# Tuning a minibinder against PTS sugar transporter subunit IIA

The starting design is a 73-residue minibinder laid across PTS sugar transporter subunit IIA from Lactobacillus crispatus.

Target: MEYNSQDLIAVIQECLAHSDSTLIRKQMPVAKNLLKRVRMAPVGIPNSHIALLHTRSPEITRCSFTMFDLDNEISLQSMDHDTIQVKRVLLMLAPDNLTAPEQRVMSTISSMIIMSSQNLDLFTNGSQKEIKEAIAALFLQDLKDRLLGNQ

Starting binder: DEEEELEEEFEGDDDDRRRRRRRRRSRIKRYFIINLEYLIKIAAKFENANGEEAEKEIEKALEDWLDSDDVVV

Predicted complex (target, then binder):
């Protein structure tokens, strides 16, 4: 309980303060959605130093993915109920209604984060460029699989 | 209630409270943006693509996406 509430609230406020008016029309509804999401389930990824926050809202104008390095680690509960020390927060925001390409990109990235320990280390410690390179490789591999007749 | 705490933080006097909050140590060291709009446009353009020519085009588009500079704000 005390591990999640005050530090994470402050982090959410700062993360949203970095958004501009072209991304989020009204910050308060988005902040409330994130807080409700956090109260429903722990957001720390098991066996990691990252938390993944995501929400949809009519106040969000486009899909976004932002990674925040924390100046000091914060204690959070992971989904398997261990306490972890989080050093990076991954924030994925989306409008309520997504086109098929938008949904595919958002779901591919979120699955990439949670499905493999190698990808988890990448999203924990990787630079922006390293992470973009891994995402590009995944999209290219998906195309190659389709071309080889994996239909 | 955490929702009530968020509302209180957003309702304060902007000039003085924001300046005092900025003087407190920020919890965020730095942040990075991944340009999803660009990537989504690539995904949409090549949604039904196939063949060797399409593969070369998507590789070039992804290289351009990688070289696009999503500067830390």
């Amino acid at each position: 309980m005390e591990y999640n509430s005050q530090d994470l609230i402050a982090v959410i406020q700062e993360c949203l303060a970095h958004s501009d008016s072209t991304l989020i029309r009204k910050q308060m509804p988005v902040a409330k959605n994130l807080l409700k999401r956090v109260r429903m389930a722990p957001v720390g990824i098991p066996n990691s130093h990252i938390a993944l926050l995501h929400t949809r809202s009519p106040e969000i104008t486009r899909c976004s993915f932002t990674m925040f390095d924390l100046d000091n680690e914060i204690s959070l509960q992971s989904m398997d109920h261990d306490t972890i020390q989080v050093k990076r927060v991954l924030l994925m925001l989306a409008p309520d209604n997504l086109t098929a390409p938008e949904q595919r990109v958002m779901s591919t990235i979120s699955s990439m984060i949670i499905m493999s320990s190698q990808n988890l280390d990448l999203f924990t410690n990787g630079s922006q460029k390293e992470i973009k390179e891994a995402i590009a490789a995944l999209f290219l591999q998906d195309l190659k699989d389709r071309l080889l007749g994996n239909q | 209630d955490e929702e009530e705490e968020l509302e209180e933080e957003f309702e304060g006097d902007d000039d003085d409270r924001r300046r005092r909050r900025r003087r407190r140590r920020s919890r965020i060291k730095r942040y990075f943006i991944i340009n999803l709009e660009y990537l989504i446009k690539i995904a949409a353009k090549f949604e039904n693509a196939n063949g060797e020519e399409a593969e070369k085009e998507i590789e070039k588009a992804l290289e351009d996406w990688l070289d696009s500079d999503d500067v830390v704000v």

The binder's strand, residues 29 to 33, pairs with the target strand carrying M67 and D69. Its third and fourth helices cover a largely hydrophobic surface including target F65, V105, F139 and L140, while its first helix lies against target K32, L35 and K36.

All structures and binding effects here, however plausible, are computed rather than measured. Each step makes several substitutions in the incumbent, the best design so far, so individual effects can only be inferred.

## Step 1: E5->I, R27->I, R30->K, E47->D

This variant's predicted binding parallels the incumbent's, so the starting design stays. Binder I27 loses arginine's salt bridge to target D7 but keeps its packing on target A10 and V11 and its backbone bond to target D71. Binder K30 and D47 preserve their charges and salt bridges, and I5 only grazes the target.

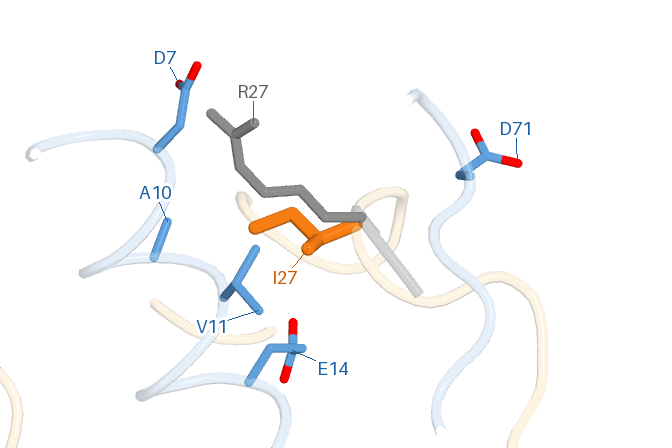
R27->I beside target D7, A10, V11, E14 and D71, with the old side chain gray, the new one orange and target residues blue. These views use one predicted model apiece and draw its polar contacts as dashes; some don't hold up in repeat predictions, and the text doesn't count them.

## Step 2: F10->M, S26->V, I33->S, E55->V

Predicted binding improves, and all four substitutions carry forward. Binder M10 settles against target Q27, M28 and A31, where phenylalanine made only glancing contact. Binder V26 trades serine's hydrogen bond to target E14 for packing against A10, V11 and E14 on the same helix.

Binder S33 adds a hydrogen bond to target T66, and V55 reaches target L148. Better nonpolar fit is a plausible theme, though no substitution can take sole credit.

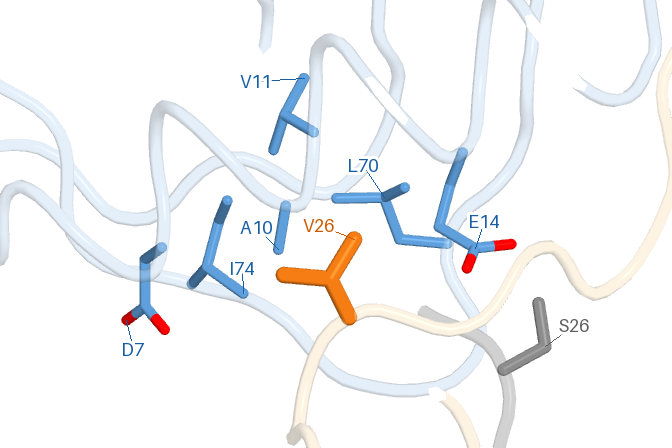
S26->V near target A10, V11, E14 and I74, with the old binder overlaid on the new pose.

## Step 3: K29->A, Y31->A, L62->I, V72->S

These substitutions have a neutral influence on modelled binding and are set aside. Binder A29 still pairs with target D69 through its backbone, which needs no long side chain. Binder A31 gives up tyrosine's contacts with target H18 but still touches target F68. Binder I62 keeps target L140 and adds A136, while position 72 stays peripheral.

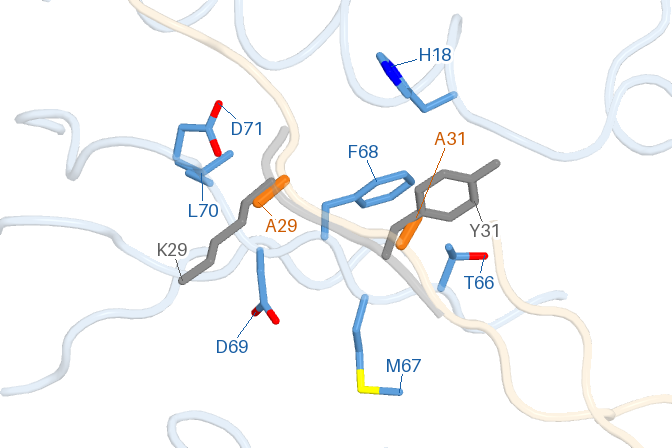
K29->A and Y31->A near target H18, F68, D69 and D71.

## Step 4: E9->Q, R30->K, F32->S

This variant is predicted to bind about as tightly as the incumbent, which stays. Binder S32 sheds phenylalanine's packing against target M67, R88, S127 and I131 but keeps the backbone bond to M67, suggesting the ring is dispensable. Binder K30 likewise stays paired with target D69 despite losing the salt bridge, and Q9 keeps its backbone bond to target Q13.

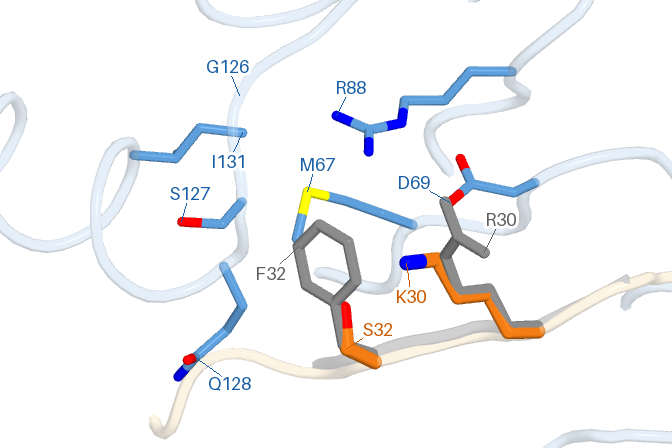
F32->S and R30->K near target M67, D69, R88, Q128 and I131.

## Step 5: V26->A, F32->Y, A49->G, L66->M

This variant is predicted to bind less avidly than the incumbent. Binder A26 only brushes target A10 and V11, apparently too small to cover valine's patch. Binder Y32 loses target R88, S127 and I131, although serine lost those without an evident penalty. Binder M66 matches leucine's contacts and G49 stays marginal, leaving position 26 a reasonable suspect.

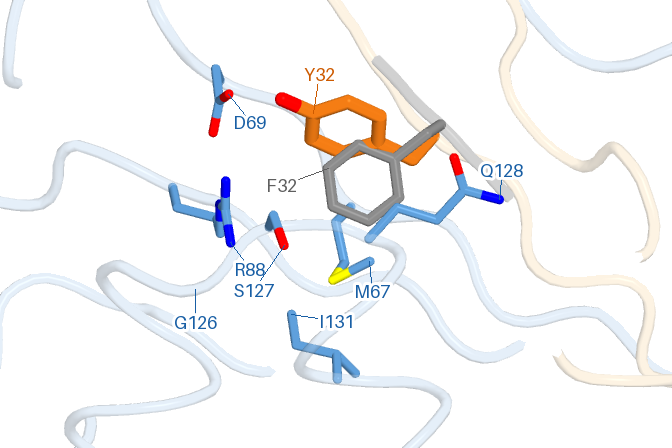
F32->Y near target M67, R88, S127, Q128 and I131.

## Step 6: E2->D, F32->W, L62->K

In predicted binding, this variant underperforms the incumbent. Binder K62 puts a charge against nonpolar target A136 and L140, where shedding water could be costly. The bulkier binder W32 loses target R88 and S127, and neighboring S33 loses its backbone bond to target Q128. Binder D2 keeps the salt bridge to target R39, making it a less likely cause.

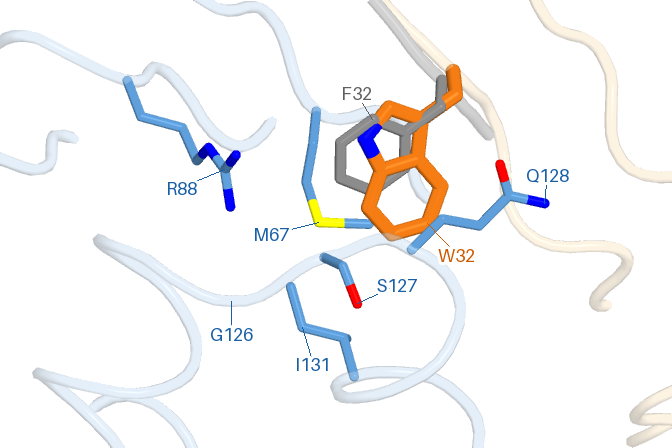
F32->W near target M67, R88, S127, Q128 and I131.

## Step 7: E7->R, E9->Q, V26->Q, R30->M

Modelled binding deteriorates relative to the incumbent. Binder R7 reverses a charge and forfeits the salt bridge to target K32. Polar binder Q26 leaves the patch at target A10 and V11, and M30 loses both backbone pairing and the salt bridge with target D69. Binder Q9 swaps target Q13 for a hydrogen bond to target Q6. Several losses probably add up.

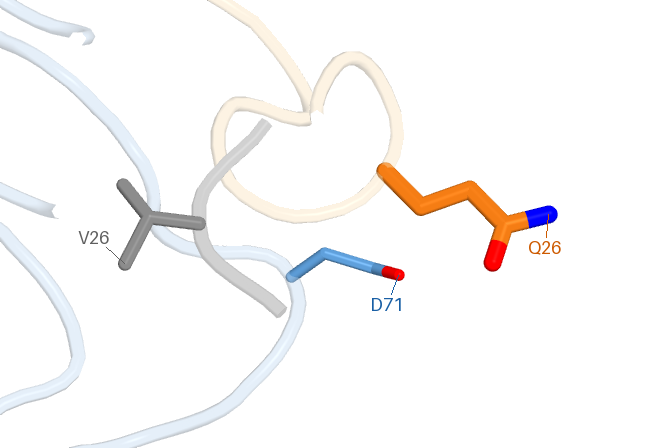
V26->Q near target D71, with the old binder overlaid on the new pose.

## Step 8: K29->A, F32->S, I58->L

Together these substitutions favor binding in the predictions, and all three join the incumbent. Binder L58 contacts target L140, L143 and L147, where isoleucine reached only L143, and binder G51 gains a backbone bond to target L147.

Binder A29 and S32 lose some packing but keep their strand pairing. Both appeared earlier in neutral variants, so leucine's fit is the likeliest explanation, though it is never tested alone.

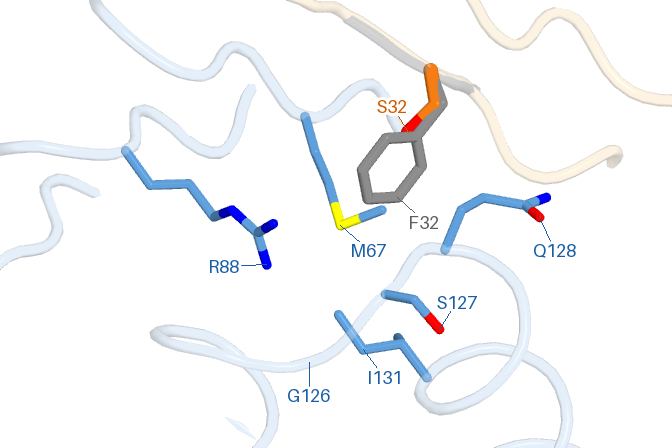
F32->S near target M67, R88, S127, Q128 and I131.

## Step 9: E7->F, E9->Y, N50->M, W65->E

This variant is predicted to bind less tightly than the incumbent. Binder E65 gains a salt bridge to target K132 but surrenders tryptophan's packing against target K132, I135 and A136, probably a poor trade. Binder F7 loses the salt bridge to target K32, Y9 loses target I9, and M50 barely reaches the surface.

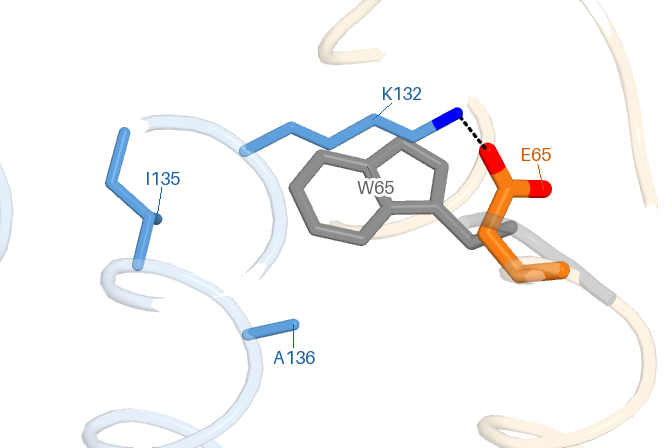
W65->E beside target K132, I135 and A136.

## Step 10: L6->H, E11->H, A49->E

This variant is expected to bind about as well as the incumbent, which stays. Neither histidine holds a steady contact, whereas binder L6 lay against target A31, K32 and L35, and binder E11 against target M28. Binder E49 remains marginal. These first-helix contacts may contribute less than their appearance suggests.

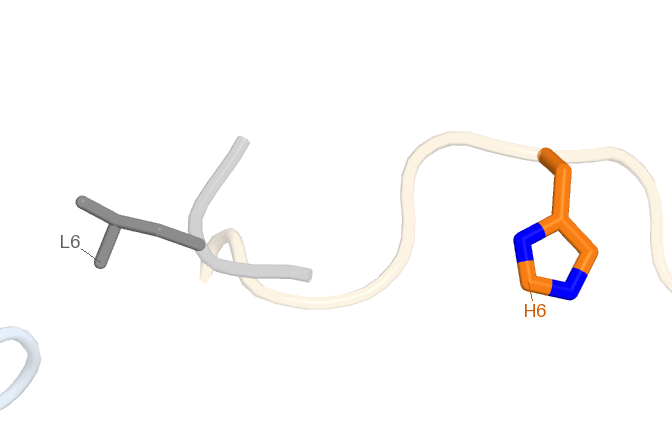
L6->H with the old binder overlaid on the new pose and no target residue close enough to draw.

## Step 11: E52->W, D70->H, V72->E

Predicted binding is on a par with the incumbent's, and nothing carries forward. Binder W52 extends its packing from target L148 to K144 and L147. Binder H70 loses aspartate's hydrogen bond to target Q128 and salt bridge to target K132, and E72 also leaves Q128. Gains and losses may cancel, or both may be small.

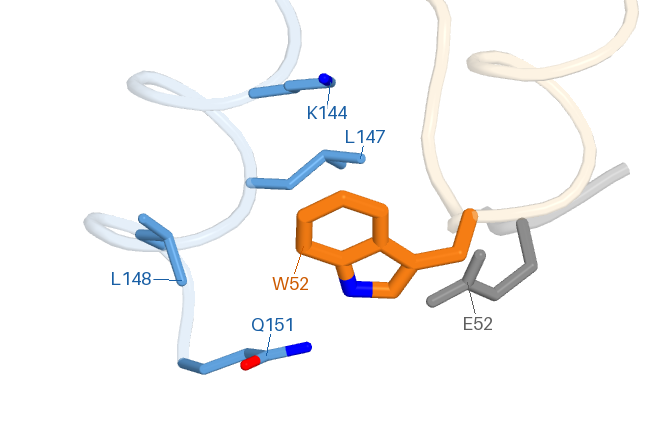
E52->W near target K144, L147, L148 and Q151.

## Step 12: R27->F, A29->H, R30->N, V55->M

Computed binding weakens, even though binder H29 adds hydrogen bonds around target D69, L70 and D71. Binder N30 replaces the salt bridge to target D69 with a hydrogen bond, M55 loses target L148, and F27 keeps arginine's contacts with target D71. Removing two arginines near acidic target residues may matter, but the contacts do not settle it.

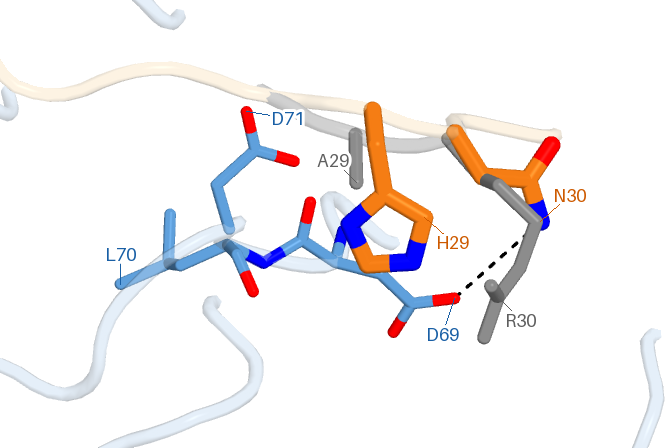
A29->H and R30->N beside target D69, L70 and D71.

## Step 13: E11->D, E47->P, D70->N

These substitutions strongly disfavor binding in the predictions. Binder D11 and N70 lose their target contacts, but similar losses were tolerated in steps 10 and 11. That casts suspicion on binder P47, which loses the backbone hydrogen bond to target R146. Proline restricts backbone geometry and could distort the loop between the third and fourth helices.

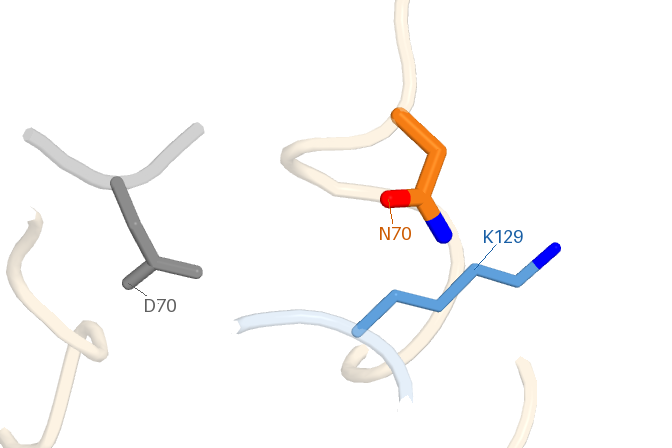
D70->N near target K129, with the old binder overlaid on the new pose.

## Step 14: R21->K, A29->S, E47->R

This variant is expected to bind about as tightly as the incumbent, which stays. Binder R47 keeps the backbone bond to target R146 despite the reversed charge, suggesting that backbone shape matters more here. Binder K21 loses the salt bridge to target E14, while S29 adds a hydrogen bond to the backbone of target D69.

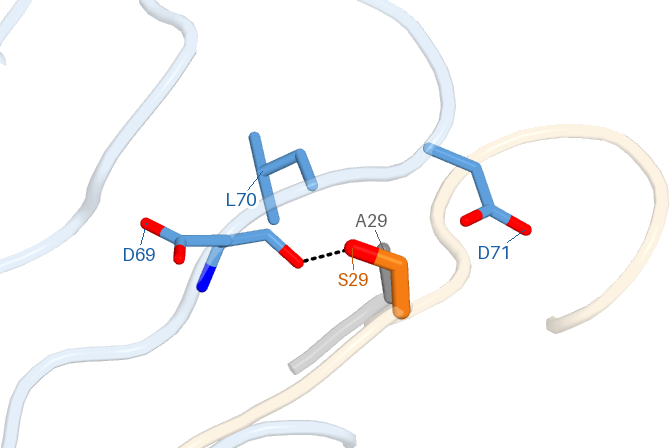
A29->S beside target D69, L70 and D71.

## Step 15: R21->K, L36->K, N50->D

This variant is predicted to bind less avidly than the incumbent. Binder K36 retains leucine's contacts with target C63, S64, F65 and I109 and adds M106, but brings a charge into a largely nonpolar pocket. Since binder K21 was just tolerated and D50 only skims target L147, burying that charge is the probable cost.

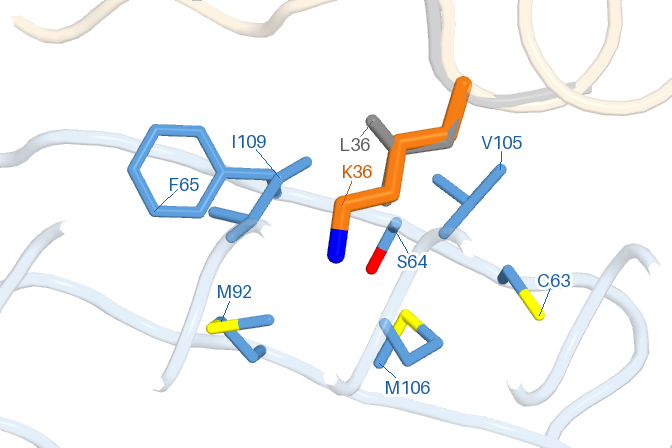
L36->K among target C63, S64, F65, M106 and I109.

## Step 16: E2->D, E47->T, A49->S, W65->F

Predicted binding matches the incumbent's, so these substitutions are not kept. Binder F65 reproduces tryptophan's packing against target K132, I135 and A136, suggesting that either ring serves. Binder D2 preserves the salt bridge to target R39, T47 keeps the backbone bond to target R146, and S49 stays peripheral.

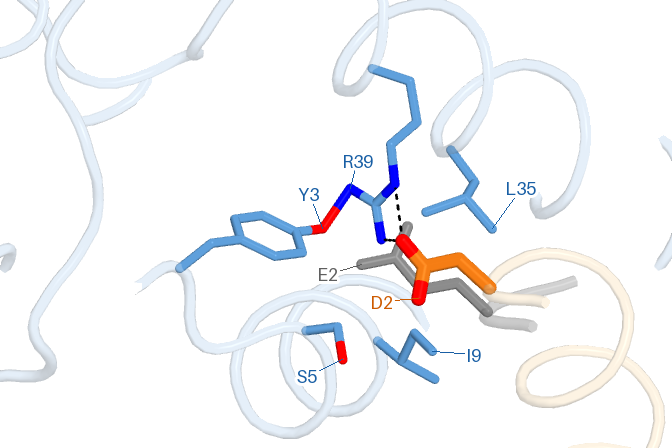
E2->D near target S5, L35 and R39.

## What this target wants from a binder

The best design comes from step 8 and is predicted to bind better than the start. It carries F10->M, S26->V, K29->A, F32->S, I33->S, E55->V and I58->L.

Final binder: DEEEELEEEMEGDDDDRRRRRRRRRVRIARYSSINLEYLIKIAAKFENANGEEAVKELEKALEDWLDSDDVVV

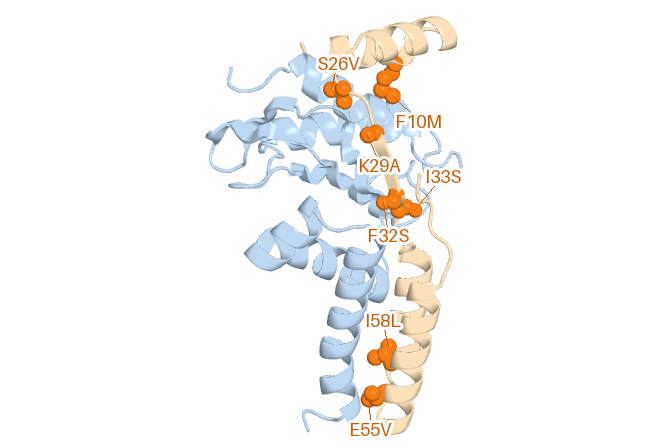
The final complex, with the target pale blue, the binder pale orange and side chains that differ from the start as orange spheres.

The predictions favor a paired strand flanked by well-fitted hydrophobic side chains. Binder positions 29, 30, 32 and 34 make backbone bonds to target D69, M67 and F65, and small residues suffice at 29 and 32.

Around that strand, they favor binder V26 against target A10 and V11, L36 against target F65 and I109, and an aromatic at 65 against target I135 and A136. Binder V55, L58 and leucine or isoleucine at 62 suit the target's leucine-rich last helix. An acid at binder 7 and a base at 30 complement target K32 and D69, while M10 fits against target M28 and A31.

With the caveat that substitutions always came in groups, the predictions disfavor charges at binder 36, 62 and 65, alanine or glutamine at 26, tyrosine or tryptophan at 32, and especially proline at 47.